# Binder design notes: DUF302 domain-containing protein from Bacillaceae

The target is a DUF302 domain-containing protein from Bacillaceae; the sequence shown may be one domain of it.

Target sequence: MTFDYTVSSDKPIETLLTDLEASLKDIQFGVLWPFNVKETLQNKGQDFDQDYYIYEVCNPPLAKKLLDRSNLAGAFLPCKLVIYESGDKRYITLPKPTKQFTMLDDPEIHQLAEEIEVKLIDALHKTV

Starting binder sequence: GEELEEFKRRLRQAAERFKNDVEFFVLALMILVARYGPPGEEFLKAVGEVVKEFGIDVDEFRKTLEEYSKDKKLVEKIVKAAEEAQ

Predicted starting complex, target first:
């Protein structure tokens, strides 16, 4: 039992990120905050040469339903996607919403988390 | 402080990406409020400045924020800040 869902790709990083954003758009998810970890660390003078991105993504109607159920849902929003290189491949990791939201004892929140997770996993498969 | 500058930076990023998709901008704002707690005067002023700077329609912003937030007092404070920045 793991907290993550991870897929791999042979695509170059620029193509992978472009395809990811398009696949997310098809399911009404927007990338609220794209974060380029390599660029940020290098700008801070750190020796880091790995392609590494953290994308924070959200679907407004689904996020609203979560926030309507609990103010604490905001602690786990937006969903994160980690995109990184390792060896000759690139990976996209989704920390599973169904694992994160178990901390909130609300069956409706768990159902919403399942819906979000299925949508995101489908988008990841379309992307790679 | 550092939290205010990070709040501003993230809010500006959302506004730049979603100035024409007010629903996404409002959602980003609500997430930031959840992370940093109820906004004080400096945070509210920052919201108003971003709404003005990116030309976000205040009437649409108000309507969307009212739809997305159950906290009517918070909504009033945020909307007032946006209106005063005009």
């Amino acid at each position: 039992m793991t907290f993550d869902y991870t897929v791999s790709s042979d695509k170059p990083i620029e193509t992978l990120l472009t395809d990811l954003e398009a696949s997310l758009k098809d399911i009404q998810f927007g990338v609220l905050w794209p974060f380029n970890v390599k660029e940020t660390l290098q700008n801070k003078g750190q020796d880091f040469d790995q392609d590494y991105y953290i994308y924070e993504v959200c679907n407004p109607p689904l996020a609203k339903k979560l926030l309507d159920r609990s103010n604490l849902a905001g602690a786990f929003l937006p969903c994160k996607l980690v995109i990184y290189e390792s060896g000759d491949k690139r990976y996209i990791t989704l920390p599973k919403p169904t694992k994160q939201f178990t901390m909130l004892d609300d069956p409706e929140i768990h159902q919403l988390a399942e819906e979000i997770e299925v949508k995101l996993i489908d988008a990841l498969h379309k992307t790679v | 402080g550092e939290e205010l500058e990070e709040f501003k930076r993230r809010l500006r990023q959302a506004a730049e990406r979603f100035k024409n998709d007010v629903e996404f901008f409002v959602l980003a704002l609500m997430i930031l409020v959840a992370r940093y707690g109820p906004p004080g005067e400096e945070f509210l002023k920052a919201v108003g400045e971003v709404v003005k700077e990116f030309g976000i329609d205040v009437d649409e912003f108000r309507k969307t924020l009212e739809e997305y937030s159950k906290d009517k007092k918070l909504v009033e404070k945020i909307v007032k800040a946006a209106e005063e920045a005009q």

Every structure and every binding outcome below is a computed prediction; none of it has been measured at the bench.

## 1. Alanine 34 to isoleucine

Carrying alanine 34 to isoleucine, the binder forms an interaction with the target that is predicted to be much stronger than that of the starting design. Position 34 lies on helix 2 of the binder. The alanine there has no steady contact with the target, while the isoleucine packs against the target's Gly74. The likely reason is size: a larger nonpolar side chain can bury surface that alanine leaves open. The mutation is kept, and this variant becomes the working design.

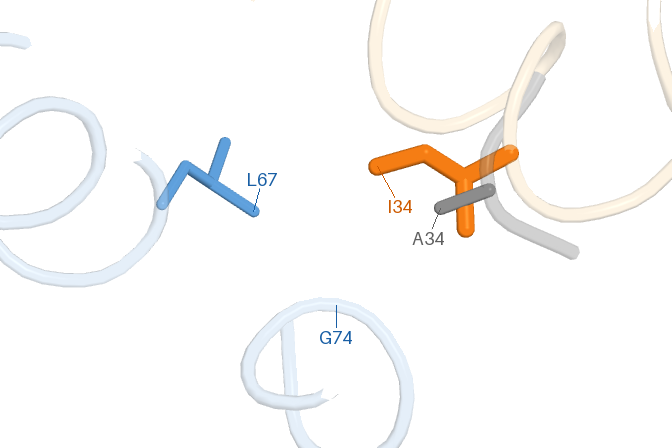
Close-up of alanine 34 to isoleucine, with the old side chain in gray, the new one in orange and the target's Leu67 and Gly74 in blue. In every panel, a dashed line is a polar contact in that particular model; the description keeps to bonds found in a majority of the models.

## 2. Phenylalanine 24 to threonine

With phenylalanine 24 to threonine in place, the binder is predicted to underperform the working design by a wide margin. This residue is also on helix 2. The phenylalanine packs on the target's Phe29, Gly30, Leu32 and Pro60; the threonine keeps only Pro60. Threonine is small and partly polar, so it probably cannot fill the space the aromatic ring occupies against this largely nonpolar patch. The working design keeps Phe24.

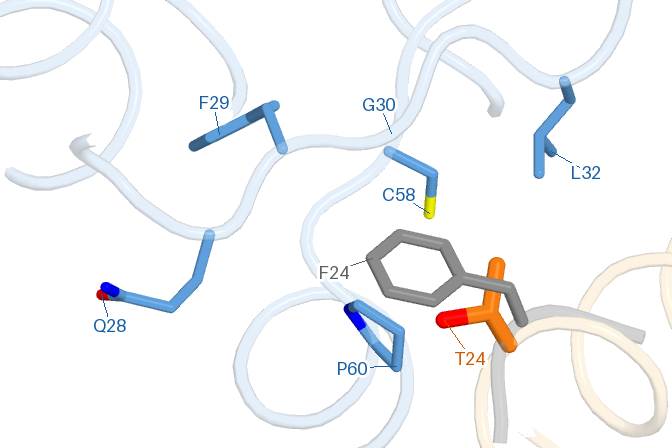
Close-up of phenylalanine 24 to threonine, with the target's Gln28, Phe29, Gly30, Leu32, Cys58 and Pro60.

## 3. Alanine 28 to arginine, isoleucine 31 to proline, tyrosine 68 to leucine

As a variant of the working design, the combination of alanine 28 to arginine, isoleucine 31 to proline and tyrosine 68 to leucine is predicted to be a far weaker binder of the target. In the working design, the binder's Ala28 packs on the target's Leu32 and Trp33, Ile31 on Trp33 and Pro78, and Tyr68, on helix 4, on Pro60 and Lys64. The model gives no reliable placement for the three replacements, so their new contacts cannot be read. Proline is a plausible culprit, since it tends to disrupt a helix and position 31 is within helix 2, but the three mutations are not separated here. None is carried forward.

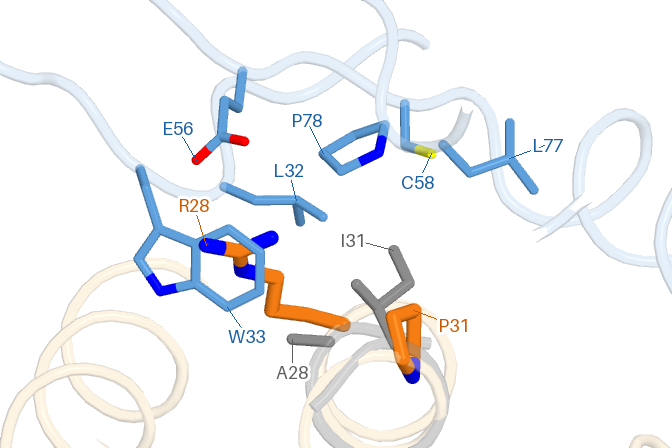
Close-up of isoleucine 31 to proline and alanine 28 to arginine, the variant laid onto the earlier design's pose, with the target's Leu32, Trp33, Glu56, Cys58, Leu77 and Pro78.

## 4. Arginine 17 to methionine, glutamate 67 to tyrosine, tyrosine 68 to tryptophan

The variant with arginine 17 to methionine, glutamate 67 to tyrosine and tyrosine 68 to tryptophan, modelled in complex with the target, is seemingly a much weaker binder. On helix 1, the binder's Arg17 forms a salt bridge with the target's Glu21, hydrogen-bonds through its side chain to the backbone of Val31, and packs on Pro34. On helix 4, Glu67 makes only marginal contact with the target's Lys64, while Tyr68 packs on Pro60 and Lys64. The replacements have no dependable modelled position. Methionine carries no charge to pair with Glu21, which may contribute to the loss, though this combination cannot show how much. The working design stands.

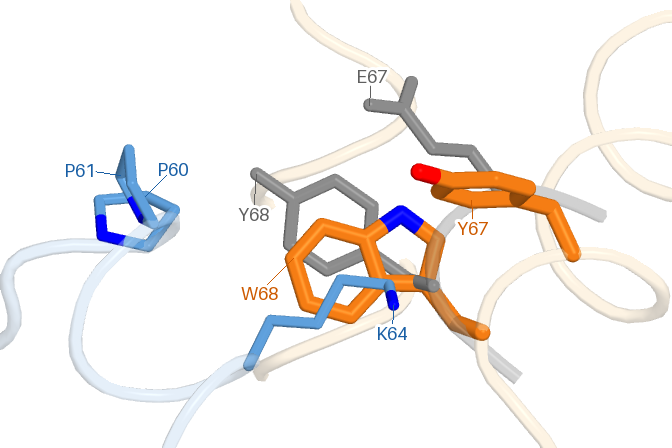
Close-up of tyrosine 68 to tryptophan and glutamate 67 to tyrosine, with the target's Pro60, Pro61 and Lys64.

## 5. Phenylalanine 24 to tyrosine

Binding after phenylalanine 24 to tyrosine is predicted to be stronger. The new residue still packs on the target's Gly30, Leu32 and Pro60. It gives up the contact with Phe29 but gains a side-chain hydrogen bond to the backbone of Gln28. Tyrosine keeps the aromatic ring and adds a hydroxyl, so the likely benefit is a polar contact gained with most of the packing retained. That fits the poor showing of threonine, which has a hydroxyl but no ring. The variant becomes the working design, now with Tyr24 and Ile34.

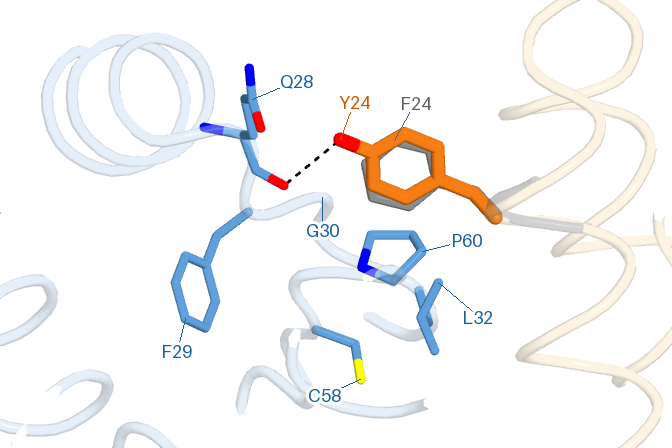
Close-up of phenylalanine 24 to tyrosine, with the target's Gln28, Phe29, Gly30, Leu32, Cys58 and Pro60.

## 6. Leucine 32 to phenylalanine

Carrying leucine 32 to phenylalanine, the binder forms an interaction with the target that is predicted to be far weaker than that of the working design. Leu32 of the binder sits on helix 2 and packs on the target's Trp33. The phenylalanine packs there too, but the neighboring Ile31 of the binder loses its own contact with Trp33. The larger ring may crowd this spot, costing more nearby than it adds. Leucine stays at position 32.

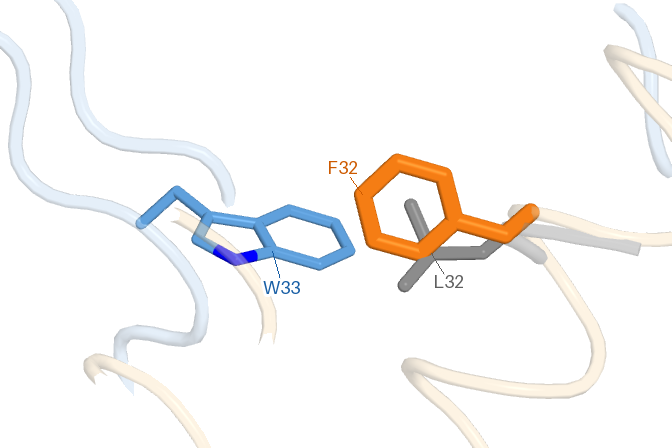
Close-up of leucine 32 to phenylalanine, with the target's Trp33.

## 7. Isoleucine 31 to aspartate, glutamate 67 to arginine, tyrosine 68 to phenylalanine

With isoleucine 31 to aspartate, glutamate 67 to arginine and tyrosine 68 to phenylalanine in place, the binder is predicted to fall far short of the working design. The isoleucine packs on the target's Trp33, Leu77 and Pro78. The aspartate keeps Pro78 and hydrogen-bonds to Trp33, but it places a negative charge close to the target's Glu56. On helix 4, Arg67 now packs on Lys64, and Phe68 retains the tyrosine's contacts with Pro60 and Lys64.

Helix 1 changes as well: the binder's Arg10 loses its backbone hydrogen bond to Trp33 and its salt bridge with Glu56, and Gln13 loses Trp33, while Ala14 gains contact with it. Repulsion between the aspartate and Glu56 is a reasonable suspect, but the mutations arrive together and none can be blamed alone. All three are dropped.

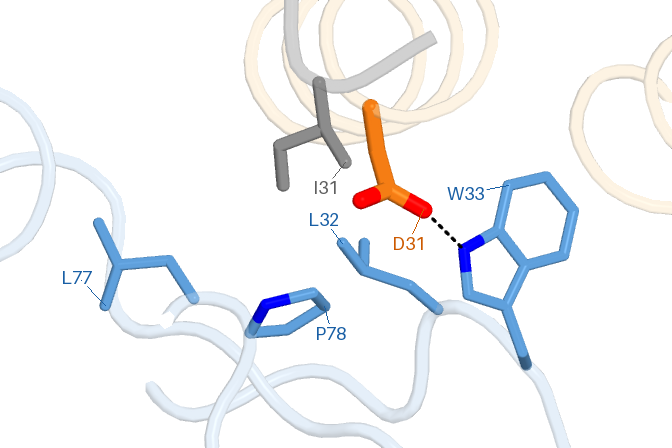
Close-up of isoleucine 31 to aspartate, with the target's Leu32, Trp33, Leu77 and Pro78.

## 8. Arginine 17 to methionine

As a variant of the working design, arginine 17 to methionine is predicted to be a far weaker binder of the target. This is the helix 1 mutation from the fourth variant, now tested alone. The arginine's salt bridge with the target's Glu21, its hydrogen bond to the backbone of Val31 and its packing on Pro34 are all at stake, and the methionine has no confidently modelled position. Losing the positive charge opposite Glu21 is the likeliest cause. Since this mutation alone is predicted to be so costly, it could account for much of the earlier combination's loss. Arg17 stays.

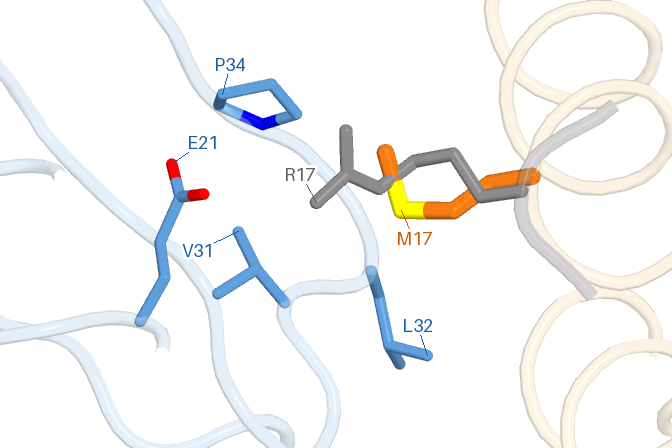
Close-up of arginine 17 to methionine, with the target's Glu21, Val31, Leu32 and Pro34.

## 9. Arginine 10 to leucine

The arginine 10 to leucine variant, modelled in complex with the target, is seemingly no different as a binder. Position 10 is on helix 1. The arginine packs on the target's Trp33, hydrogen-bonds to it through the binder's backbone, and forms a salt bridge with Glu56. The leucine keeps both links to Trp33, loses the salt bridge and adds packing on Phe35. The new nonpolar contact may roughly offset the lost charge pair. With no predicted gain, the working design keeps Arg10.

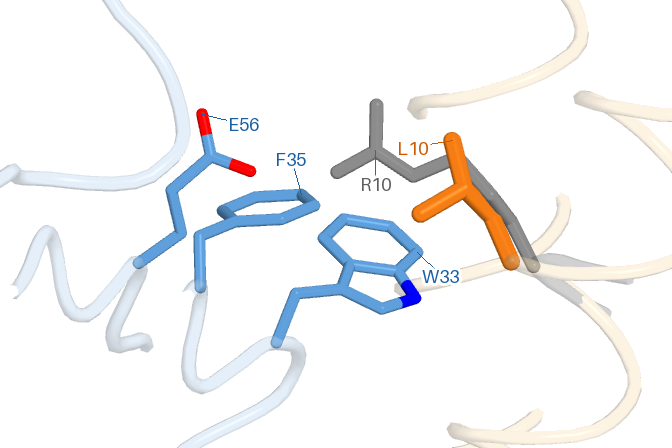
Close-up of arginine 10 to leucine, with the target's Trp33, Phe35 and Glu56.

## 10. Arginine 10 to aspartate, glutamate 23 to arginine, glutamate 67 to aspartate

Binding after arginine 10 to aspartate, glutamate 23 to arginine and glutamate 67 to aspartate is predicted to be far weaker. The binder's Arg10 contacts the target's Trp33 and Glu56, Glu23 on helix 2 packs on Pro60, and Glu67 only grazes Lys64. None of the new side chains settles into a trustworthy modelled position. Aspartate 10 would replace a charge that attracts Glu56 with one that repels it, a probable handicap, but the combination does not isolate it. The working design is unchanged.

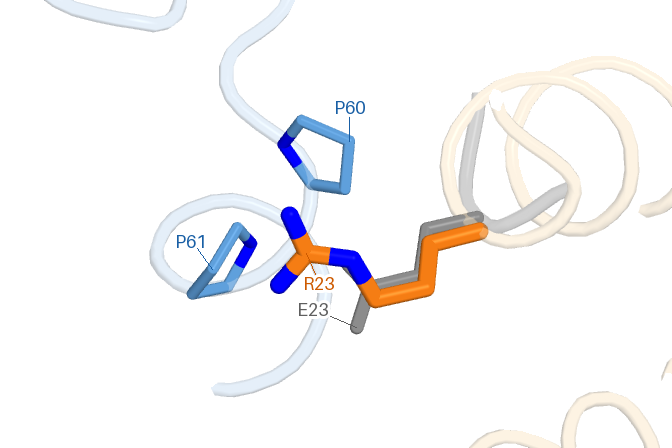
Close-up of glutamate 23 to arginine, the variant laid onto the earlier design's pose, with the target's Pro60 and Pro61.

## 11. Leucine 27 to tyrosine

Carrying leucine 27 to tyrosine, the binder forms an interaction with the target that is predicted to be much weaker than that of the working design. Leu27, on helix 2, packs on the target's Cys58, Pro60 and Ala63. The tyrosine keeps Cys58 and Ala63 and reaches Leu32, but loses Pro60. Meanwhile, the binder's Tyr24 gives up its own contact with Leu32. The bulkier residue seems to take over space its neighbor was using. Leucine remains at position 27.

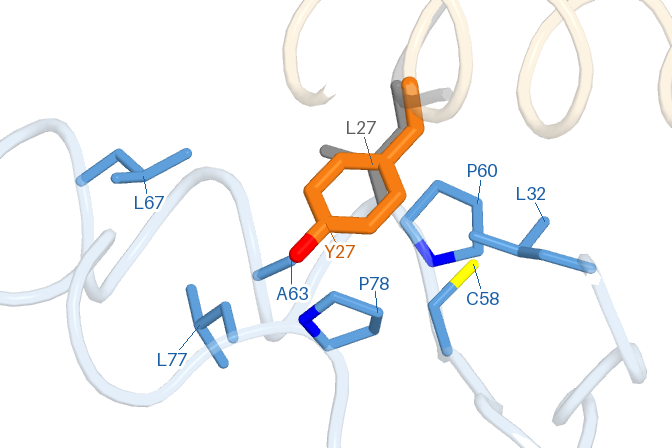
Close-up of leucine 27 to tyrosine, with the target's Leu32, Cys58, Pro60, Ala63, Leu67, Leu77 and Pro78.

## 12. Arginine 10 to proline

With arginine 10 to proline in place, the binder is predicted to underperform the working design. The modelled proline keeps the backbone hydrogen bond to the target's Trp33 and the packing on it, but the salt bridge with Glu56 is gone. Leucine at this position loses the same salt bridge without a predicted penalty, yet it also gains Phe35, which proline does not. That missing compensation may explain the difference. Arg10 is retained.

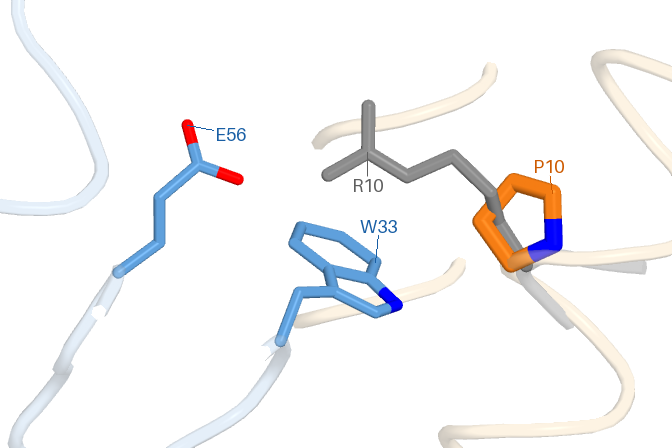
Close-up of arginine 10 to proline, with the target's Trp33 and Glu56.

## 13. Tyrosine 24 to phenylalanine, tyrosine 68 to tryptophan, lysine 70 to arginine

As a variant of the working design, the set of tyrosine 24 to phenylalanine, tyrosine 68 to tryptophan and lysine 70 to arginine is predicted to be a far weaker binder of the target. Phe24 loses the hydrogen bond to the backbone of the target's Gln28 and the contact with Leu32, while regaining Phe29. Trp68 still packs on Pro60 and Lys64. In the loop, Arg70 keeps the lysine's hydrogen bond to the backbone of Asp68 and adds packing on that residue. Losing the tyrosine's hydroxyl probably hurts, in line with the fifth variant, but the shares of the other two mutations remain unknown. The working design stays as it is.

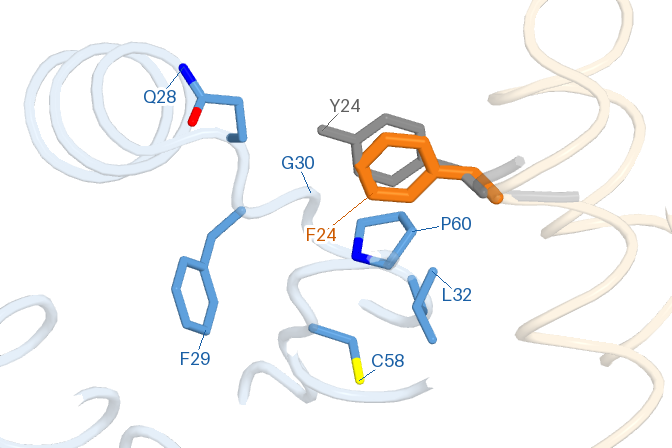
Close-up of tyrosine 24 to phenylalanine, with the target's Gln28, Phe29, Gly30, Leu32, Cys58 and Pro60.

## 14. Arginine 10 to valine

The arginine 10 to valine variant, modelled in complex with the target, is seemingly a far weaker binder. Valine cannot form the arginine's salt bridge with the target's Glu56, and its own position is not modelled reliably. Charge alone does not explain the result, because the equally uncharged leucine holds level here. Valine's shorter side chain may reach less of the nonpolar surface, but the contacts cannot confirm that. Arg10 stays.

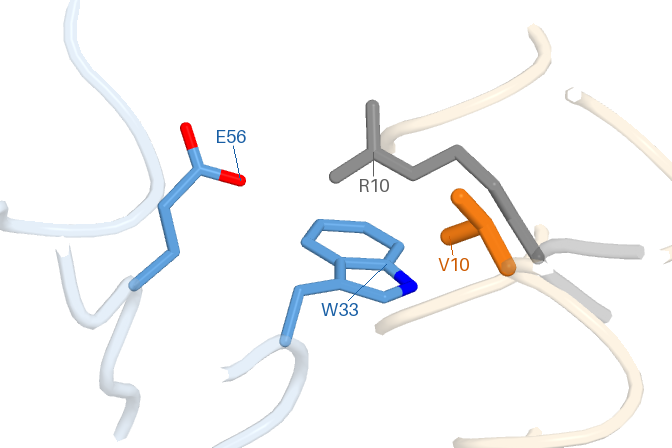
Close-up of arginine 10 to valine, with the target's Trp33 and Glu56.

## 15. Methionine 30 to tryptophan

Binding after methionine 30 to tryptophan is predicted to be weaker. Position 30 is on helix 2, at the margin of the interface: both the methionine and the tryptophan make only slight contact with the target's Leu67. The contacts therefore do not explain the drop. Methionine is kept.

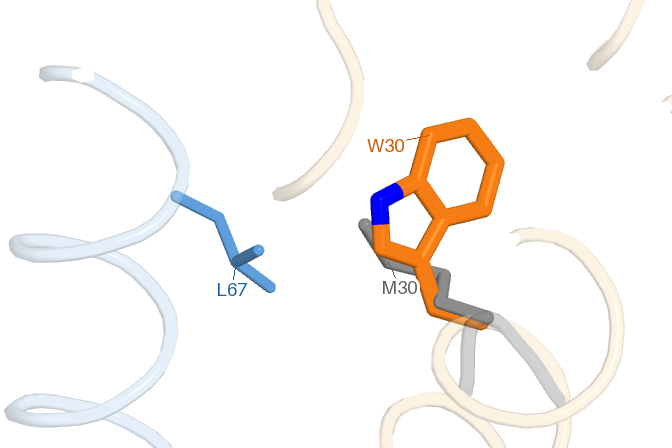
Close-up of methionine 30 to tryptophan, with the target's Leu67.

## 16. Arginine 10 to leucine, glutamine 13 to valine, leucine 27 to alanine

Carrying arginine 10 to leucine, glutamine 13 to valine and leucine 27 to alanine, the binder forms an interaction with the target that is predicted to be stronger than that of the working design. Leu10 again trades the salt bridge with the target's Glu56 for packing on Phe35, keeping its links to Trp33. Val13, on helix 1, packs on Trp33 as the glutamine does. Ala27 retains Pro60 but loses Cys58 and Ala63.

Around them, the binder's Tyr24 gains contact with Gln28 and Ile34 gains Leu67. The smaller alanine may let its neighbors settle closer. Leucine 10 alone is predicted to be neutral, so the gain probably needs one or both of the other mutations, which are not tested separately. All three are carried into the working design.

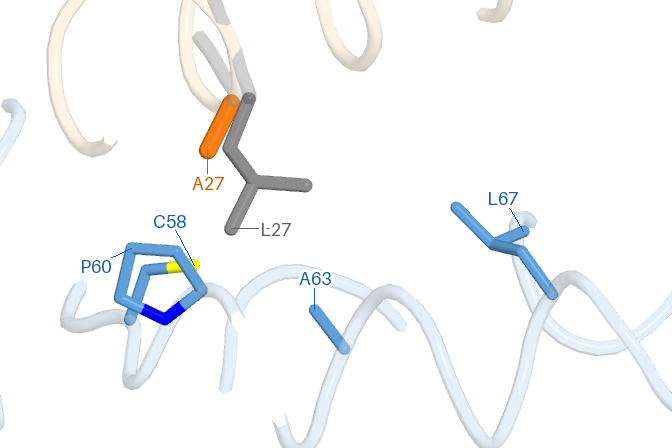
Close-up of leucine 27 to alanine, with the target's Cys58, Pro60, Ala63 and Leu67.

## 17. Isoleucine 31 to leucine, leucine 32 to glutamine, tyrosine 68 to histidine

With isoleucine 31 to leucine, leucine 32 to glutamine and tyrosine 68 to histidine in place, the binder is predicted to underperform the working design by a large margin. The binder's Ile31 packs on the target's Trp33 and Pro78, Leu32 on Trp33, and Tyr68 on Pro60 and Lys64. None of the replacements has a confident modelled position. Glutamine puts a polar group where a nonpolar one meets Trp33, a likely weakness, although the three effects cannot be separated. The mutations are not kept.

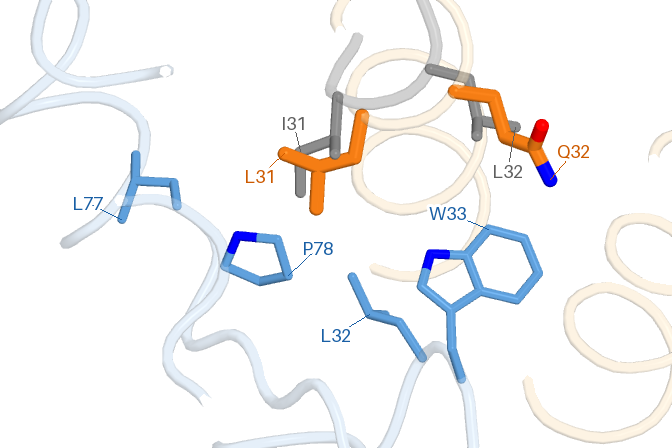
Close-up of isoleucine 31 to leucine and leucine 32 to glutamine, with the target's Leu32, Trp33, Leu77 and Pro78.

## The final design

The best design overall is the sixteenth variant. It differs from the starting binder by leucine 10, valine 13, tyrosine 24, alanine 27 and isoleucine 34, and is predicted to bind far more strongly than the start.

Final binder sequence: GEELEEFKRLLRVAAERFKNDVEYFVAALMILVIRYGPPGEEFLKAVGEVVKEFGIDVDEFRKTLEEYSKDKKLVEKIVKAAEEAQ

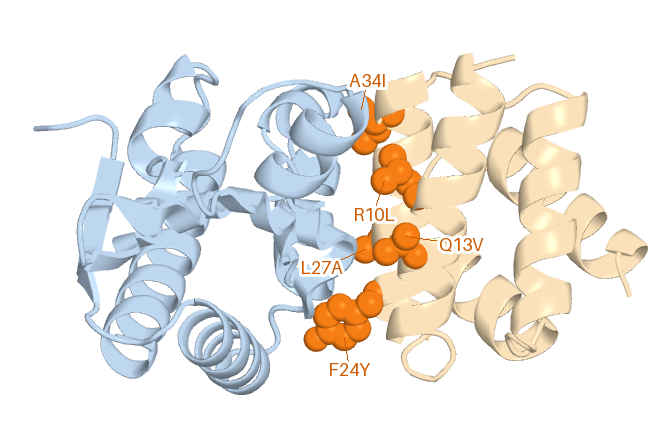
The whole final complex, with the target in pale blue, the binder in pale orange and the side chains that differ from the start as orange spheres.

## What this target wants from a binder

The predictions favor a mostly nonpolar face, built from helices 1 and 2, against the target's Trp33 and its surroundings, with a few well-placed polar contacts. Position 24 needs an aromatic ring, and tyrosine is preferred to phenylalanine, plausibly for its hydrogen bond to the backbone of Gln28. Position 17 calls for arginine, which pairs with Glu21; methionine alone is predicted to be very costly.

Position 34 rewards a larger nonpolar side chain near Gly74 and Leu67. Position 32 favors leucine over the bulkier phenylalanine. At position 31, isoleucine is the safe choice: every combination that replaces it does badly, though none proves that position responsible. Position 27 does not tolerate tyrosine, while alanine works alongside leucine 10 and valine 13.

Position 10 accepts arginine or leucine, but proline and valine are predicted to be worse, so being nonpolar is not enough. Tyrosine 68 is best left alone for now, since its replacements appear only in failing combinations. The chief things to avoid are negative charge near Glu56, added bulk where helix 2 is already packed, and small or polar residues in place of the ring at position 24.